A tyrosine on a helix of the target, a SinR family protein from Eubacteriales, stood out in the binding site because both helices of an 85-residue minibinder met around its ring. All structures and changes in binding described here came from computation, not from measurement.

Target sequence: MKSYLISYDINRNNKNIYDLHKVIKDCSYEDTWVQCFHNLWIIKSEHDINRIYESIKDVLDANDCFLVVEITNNCDGWLETNIWDYINNTVFK

Starting binder sequence: NSGELTDDEVFEIFEDVLERASRHPRLSETNKQIEALYEEYKAGKISGNEFERRLSVLEAVVEALEEEAKGKRVRKNGEEEVVNQ

The predicted pose of the binder on its target:
């Protein structure tokens, strides 16, 4: 199982944002995802990064940007406690 | 209410509530219910007014979690920074 950080910068075509969010959730293992910020998600997935890349690219316009990064639990930040609990106990466990 | 919500207005309130729910992993079931409700609207099974009414019930659950989490930011290991002042 791998964990990913997904971030995007999309033009505000509201229809694309909902499709993007569904793709991100569908990439996750057993709905193991959290949206930390408006444009930033963390997921656990069975898929390799290329599969996640292709899935996201298929729903975005040519002017949209996104980044997928495989992550480990070697991280820190300033987040709400419920998000940390999920990251520590569900995403990385 | 005499006014019917437009498709754009329905999408705006839907997306707002869904994103807020998506920030709280304990709301996984509520998140699914919000999505299912929007699919019923898109399928023409419920009106915009019925969508808004049923969404408000789900939004109340989201609001309760938002209030519970308010002001509780920490580092990964649960260390809070002392508020300066």
């Amino acid at each position: 199982m791998k964990s990913y950080l997904i971030s995007y910068d999309i033009n505000r075509n509201n229809k694309n944002i909902y499709d993007l969010h569904k793709v991100i959730k569908d990439c996750s293992y057993e709905d193991t995802w959290v949206q930390c910020f408006h444009n930033l998600w963390i997921i656990k997935s069975e898929h390799d990064i290329n599969r996640i890349y292709e899935s996201i690219k298929d729903v975005l316009d040519a002017n949209d940007c996104f980044l997928v990064v495989e992550i480990t639990n070697n991280c820190d930040g300033w987040l709400e406690t419920n998000i940390w609990d999920y990251i520590n106990n569900t995403v990385f466990k | 209410n005499s006014g019917e919500l437009t498709d754009d207005e329905v999408f705006e309130i839907f997306e707002d509530v869904l994103e807020r729910a998506s920030r709280h992993p304990r709301l996984s079931e509520t998140n699914k219910q919000i999505e299912a409700l929007y699919e019923e609207y898109k399928a023409g099974k419920i009106s915009g007014n019925e969508f808004e009414r049923r969404l408000s019930v789900l939004e109340a659950v989201v609001e309760a979690l938002e209030e519970e989490a308010k002001g509780k930011r920490v580092r990964k290991n649960g260390e809070e920074e002392v508020v300066n002042q």

This tyrosine, target Y18, lay against binder F11, F14 and L18 from helix 1 and Y38 from helix 2. Further along helix 1, binder S22 paired its backbone with target Q35, while a binder loop spanning K72 to K76 ran beside target residues 75 to 81. Each design was compared with the reference, meaning the best binder up to that point.

## Design 1: E15M

The complex bearing E15M was predicted to be tighter than the starting one. In helix 1, the glutamate had only grazed target I17 and H21, whereas methionine lay against both and against Y18. Binder E19 also gained a hydrogen bond to target H21. A flexible nonpolar chain probably suited this largely hydrophobic patch better than a carboxylate. E15M was carried forward.

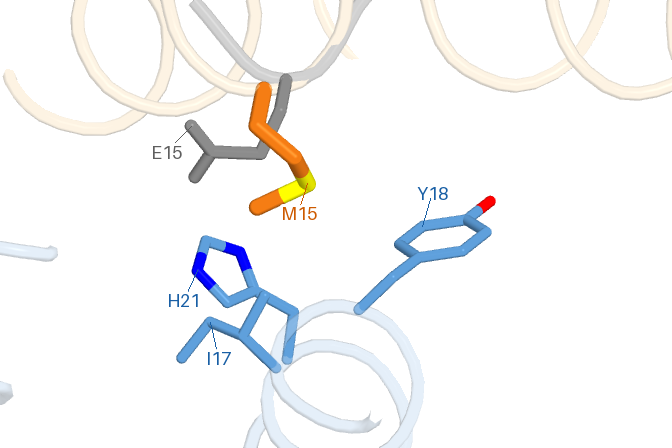
E15M is shown with target I17, Y18 and H21, with the old side chain in gray, the new one in orange and target residues in blue. Each close-up shows one of several predicted models, with close polar atoms joined by dashes; the discussion ignores those that don't recur across predictions.

## Design 2: E39W

Making E39W was expected to compromise binding. Both side chains at this helix 2 position hydrogen-bonded to target Y18, but with tryptophan present, binder Y38 lost its packing against that ring. The bulky indole may have disturbed the fit around the tyrosine. The mutation was dropped.

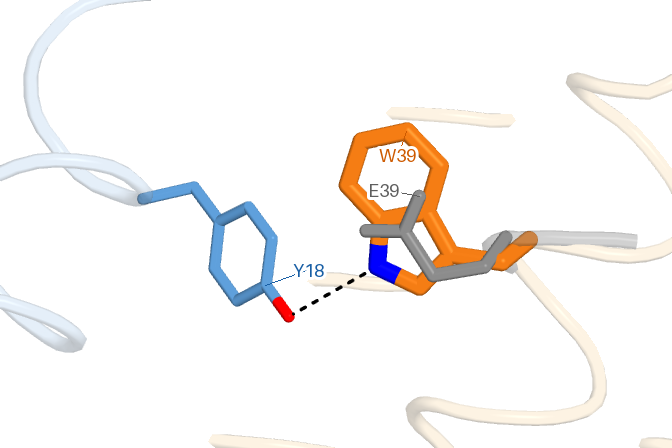
E39W is shown with target Y18.

## Design 3: E35W

Carrying E35W, the design was modelled as a far weaker binder than the reference. The helix 2 glutamate had touched target Y18 and formed a salt bridge with target K25. Tryptophan reached target Y18 and H21 but gave up the bridge, and binder M15 and L18 no longer lay against Y18. Lost charge pairing and crowding could both have contributed. E35 was retained.

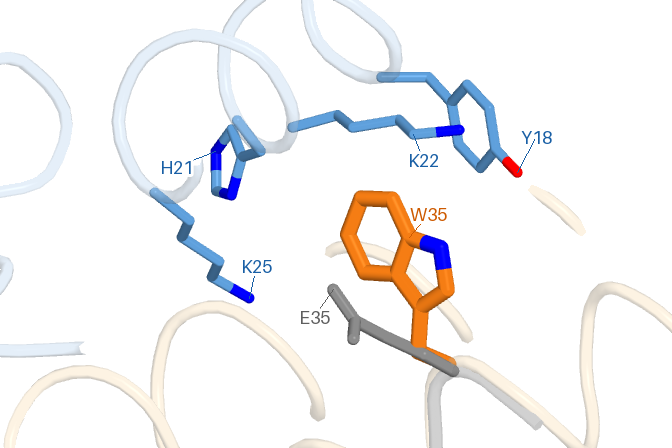
E35W is shown with target Y18, H21, K22 and K25.

## Design 4: S28I

With S28I installed, the binder was predicted to be superior. The serine, in helix 2, had made no lasting contact with the target, while isoleucine rested on target D31 and W33. The larger aliphatic group probably helped by covering part of the tryptophan's nonpolar surface. The reference became E15M/S28I.

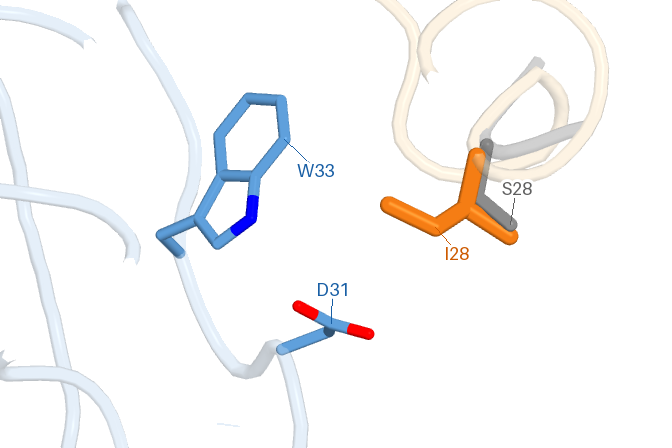
S28I is shown with target D31 and W33.

## Design 5: K76F

Under K76F, computed binding was far worse. The loop lysine had lain against target C75, D76, W84 and N88, hydrogen-bonding to the backbone of N73 and, through its own backbone, to D76. Phenylalanine kept much of the packing, reached target F92 and paired its backbone with target G77, but lost the original hydrogen bonds and the N88 contact. Added hydrophobic contact apparently could not replace these polar interactions, and the mutation was dropped.

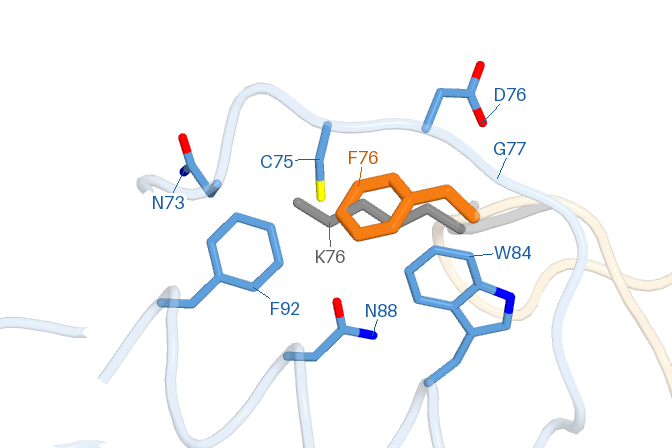
K76F is shown with target N73, C75, D76, G77, W84, N88 and F92.

## Design 6: R23L

The complex bearing R23L was predicted to be looser than that of the reference. At the end of helix 1, leucine settled against target Q35 and F37, but the hydrogen bond from this position's backbone to target N82 disappeared. Binder E19 also lost contacts with target H21 and Q35. These losses may have outweighed the new packing. R23 was retained.

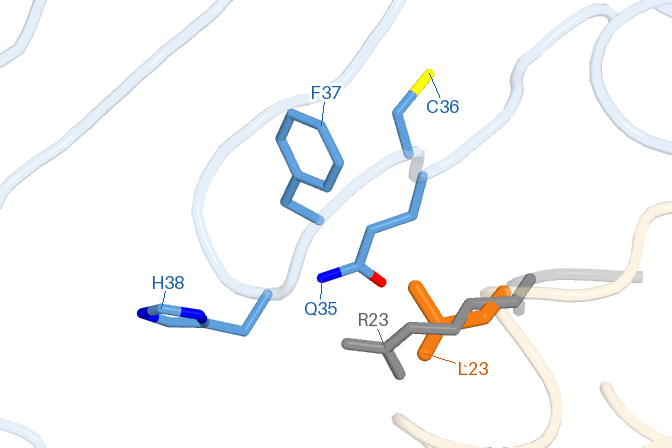
R23L is shown with target Q35, C36, F37 and H38.

## Design 7: K76I

Making K76I was expected to compromise binding severely. Of the lysine's target partners, isoleucine kept only W84, losing N73, C75, D76 and N88. Together with K76F, this suggested that the site called for the lysine's combination of a long chain and a charged, hydrogen-bonding tip. The reference was unchanged.

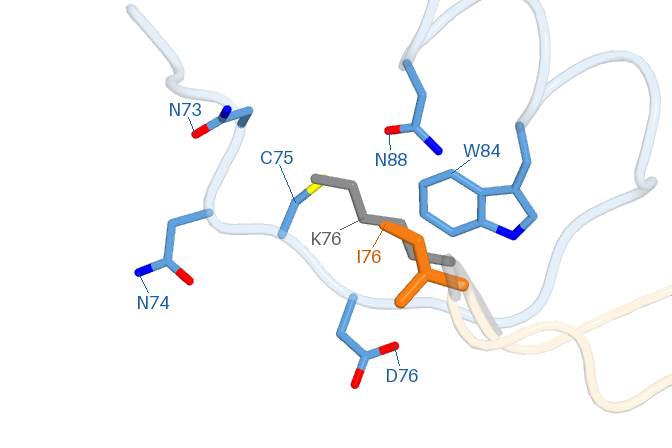
K76I is shown with target N73, N74, C75, D76, W84 and N88.

## Design 8: V74S

Carrying V74S, the design was modelled as a stronger binder than the reference. Serine preserved this loop position's backbone hydrogen bonds to target L79 and W84 and shed the valine's packing on target T81. Binder K76 gained hydrogen bonds to target N88 while losing its packing there and its bond to the backbone of target N73. Binder R23 gained a salt bridge with target E80. Since serine added no contact of its own, the benefit may have come from a reseating of the loop. The reference became E15M/S28I/V74S.

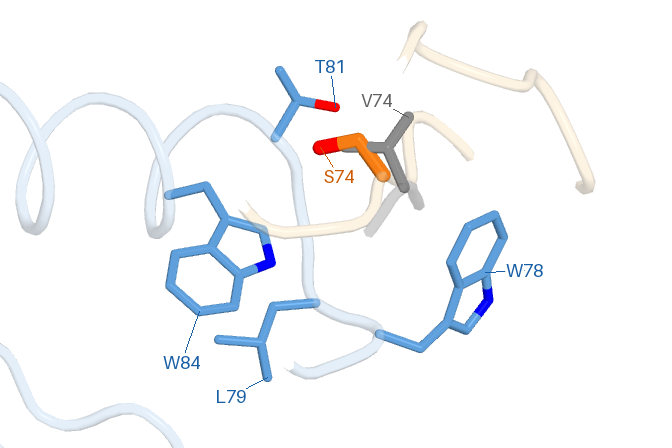
V74S is shown with target W78, L79, T81 and W84.

## Design 9: H24Y

With H24Y installed, the binder was predicted to be equivalent to the reference. The histidine, in the loop after helix 1, had only brushed target E80 and N82. Tyrosine made fuller contact with N82, but a ring laid on this polar side chain seemed to add little. It was not adopted.

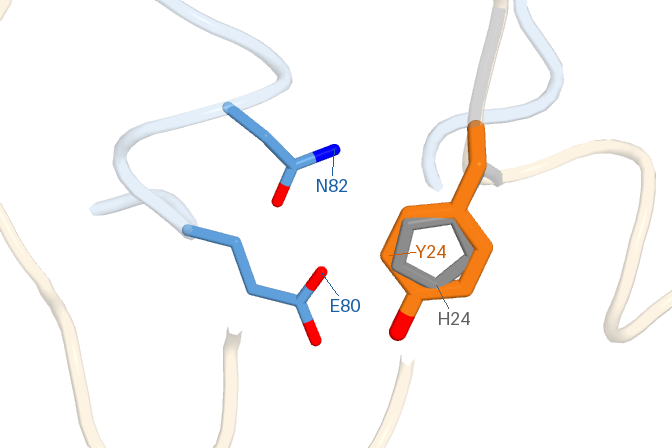
H24Y is shown with target E80 and N82.

## Design 10: R23M

Under R23M, computed binding was essentially unaffected. Methionine traded the arginine's salt bridge with target E80 and hydrogen bond to the backbone of target C36 for packing on target Q35 and F37. Unlike leucine, it kept the backbone hydrogen bond to target N82. That may explain their different outcomes, although they were compared with different references. R23 stayed.

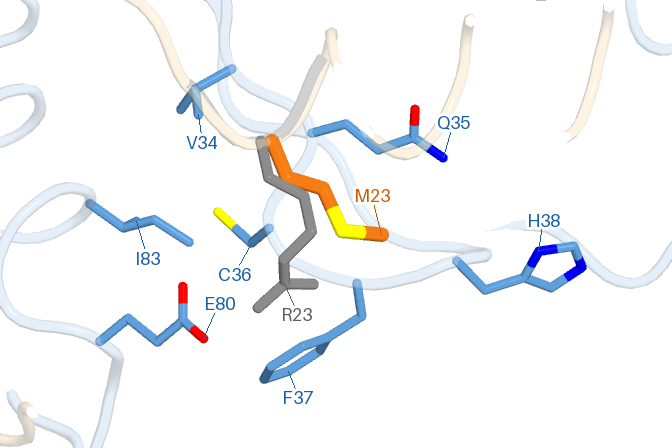
R23M is shown with target V34, Q35, C36, F37, H38, E80 and I83.

## Design 11: E81V

The complex bearing E81V was predicted to be about as tight as that of the reference. Glutamate and valine at this loop position both leaned on target W78, which suggested that the contact did not depend on charge. The mutation was not kept.

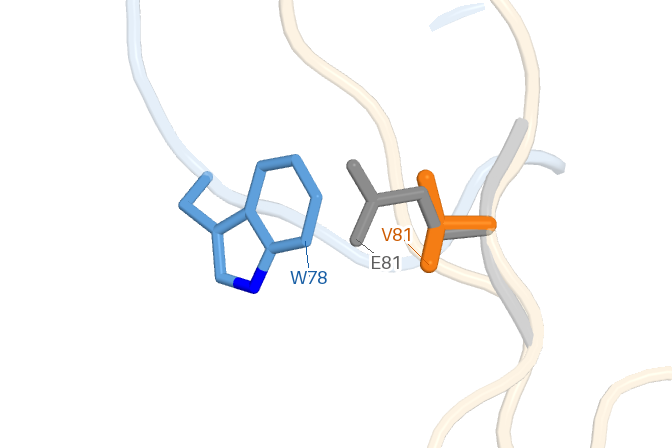
E81V is shown with target W78.

## Design 12: H24M

Making H24M was expected to leave binding much as it was. Histidine had skimmed target E80 and N82, and methionine skimmed only N82, so neither side chain appeared to contribute much directly. H24 was retained.

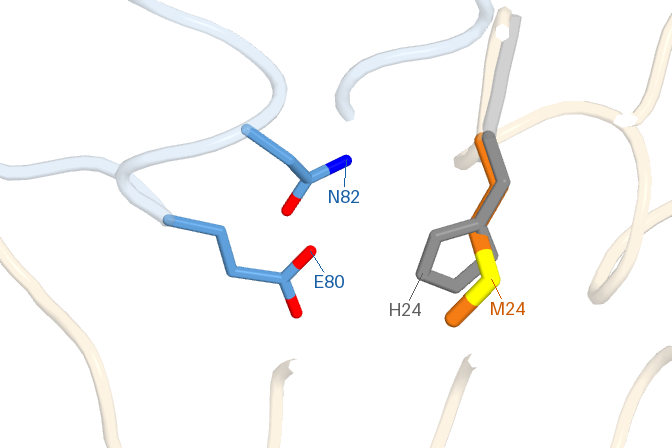
H24M is shown with target E80 and N82.

## Design 13: R23K

Carrying R23K, the binder was modelled as much the same as the reference. Lysine preserved the salt bridge with target E80 and the backbone hydrogen bond to target N82. It lacked the arginine's bond to the backbone of target C36, which therefore seemed dispensable. The reference stood.

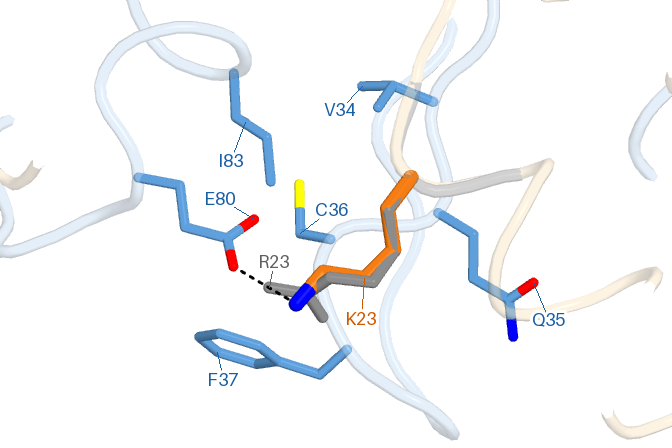
R23K is shown with target V34, Q35, C36, F37, E80 and I83.

## Design 14: H24G

With H24G installed, the binder was predicted to be inferior. Marginal contact with target E80 and N82 gave way to marginal contact with target V34. Binder P25, however, lost its packing on V34, and binder E19 lost hydrogen bonds to target H21 and Q35. Since tyrosine and methionine were tolerated, glycine's flexibility may have loosened the turn and the adjoining helix. The mutation was dropped.

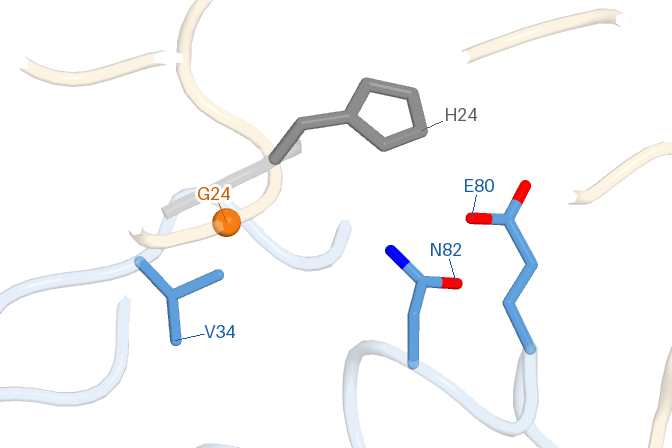
H24G is shown with target V34, E80 and N82.

## Design 15: F11R

Under F11R, computed binding was about the same. The helix 1 phenylalanine had covered target K15, I17 and Y18, whereas arginine hydrogen-bonded to the backbone of target N13 and N14. Elsewhere, binder M15 reached target R12, and binder R23 lost its salt bridge with target E80. The gains and losses may have roughly cancelled. F11 was retained.

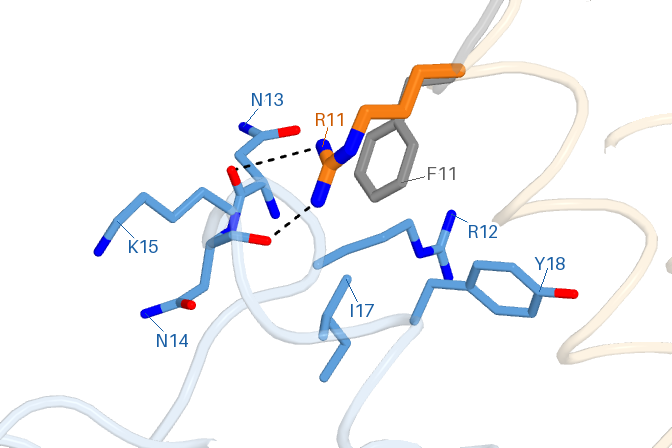
F11R is shown with target R12, N13, N14, K15, I17 and Y18.

## Design 16: R23H

The complex bearing R23H was predicted to be about as tight as that of the reference. Histidine replaced the salt bridge to target E80 with a hydrogen bond, bonded to the backbone of target Q35 and C36, and sat against target C36, E80 and I83. Like the other tolerated residues here, it kept the backbone hydrogen bond to target N82. It was not adopted.

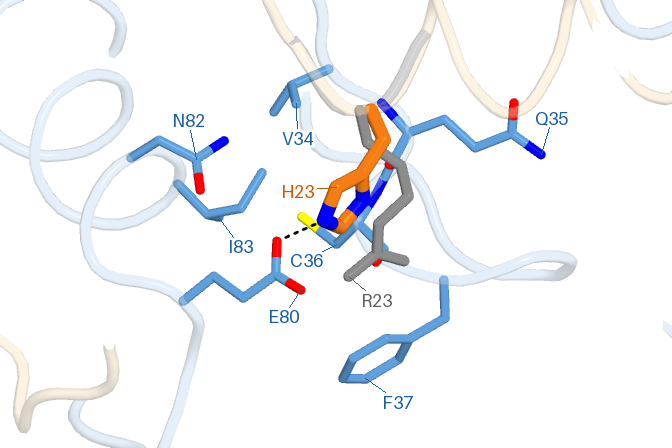
R23H is shown with target V34, Q35, C36, F37, E80, N82 and I83.

## Design 17: E39L

Making E39L was expected to leave binding essentially untouched. Leucine lost the glutamate's hydrogen bond to target Y18 and found no stable partner, while binder E35 formed a bond to that tyrosine instead. This supported the inference that tryptophan's bulk, more than the loss of glutamate, had been the problem in E39W. The reference was unchanged.

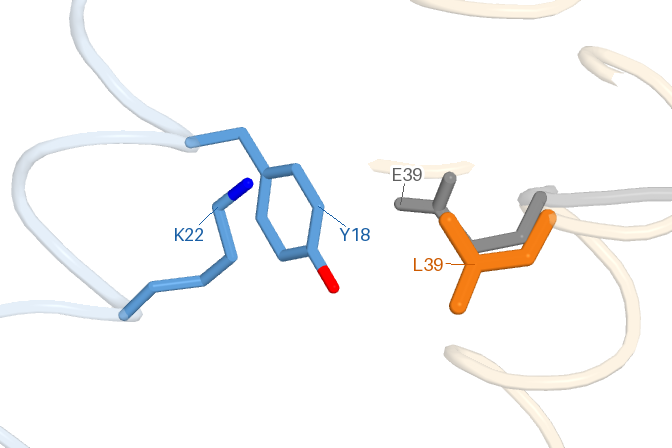
E39L is shown with target Y18 and K22.

## The best design and the target's preferences

The best design was E15M/S28I/V74S. It was predicted to bind far better than the starting binder, and its interface was modelled with confidence.

Final binder sequence: NSGELTDDEVFEIFMDVLERASRHPRLIETNKQIEALYEEYKAGKISGNEFERRLSVLEAVVEALEEEAKGKRSRKNGEEEVVNQ

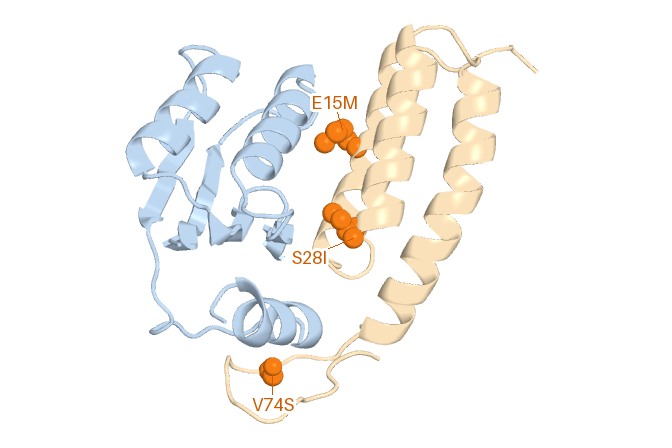
The whole final complex is shown with the target in pale blue, the binder in pale orange and the side chains of E15M/S28I/V74S as orange spheres.

The predictions favored nonpolar packing around target I17, Y18 and H21, supplied by methionine at binder position 15 alongside F14, L18 and Y38, although these last three were never varied. They also favored an aliphatic side chain at position 28, against target W33. Near these patches they favored glutamate at position 35, facing target K25, and in the binder loop they favored lysine at 76, within reach of target N73, D76 and N88. The loop attached largely through backbone hydrogen bonds, with a small polar serine preferred to valine at 74.

Other binder positions were more permissive. Position 23 accepted arginine, lysine, histidine or methionine, all of which preserved the backbone bond to target N82. Position 24 accepted tyrosine or methionine, 11 accepted arginine, 39 leucine and 81 valine. The predictions argued most strongly against hydrophobic replacements for K76 and against tryptophan at 35, and they also disfavored tryptophan at 39, leucine at 23 and glycine at 24.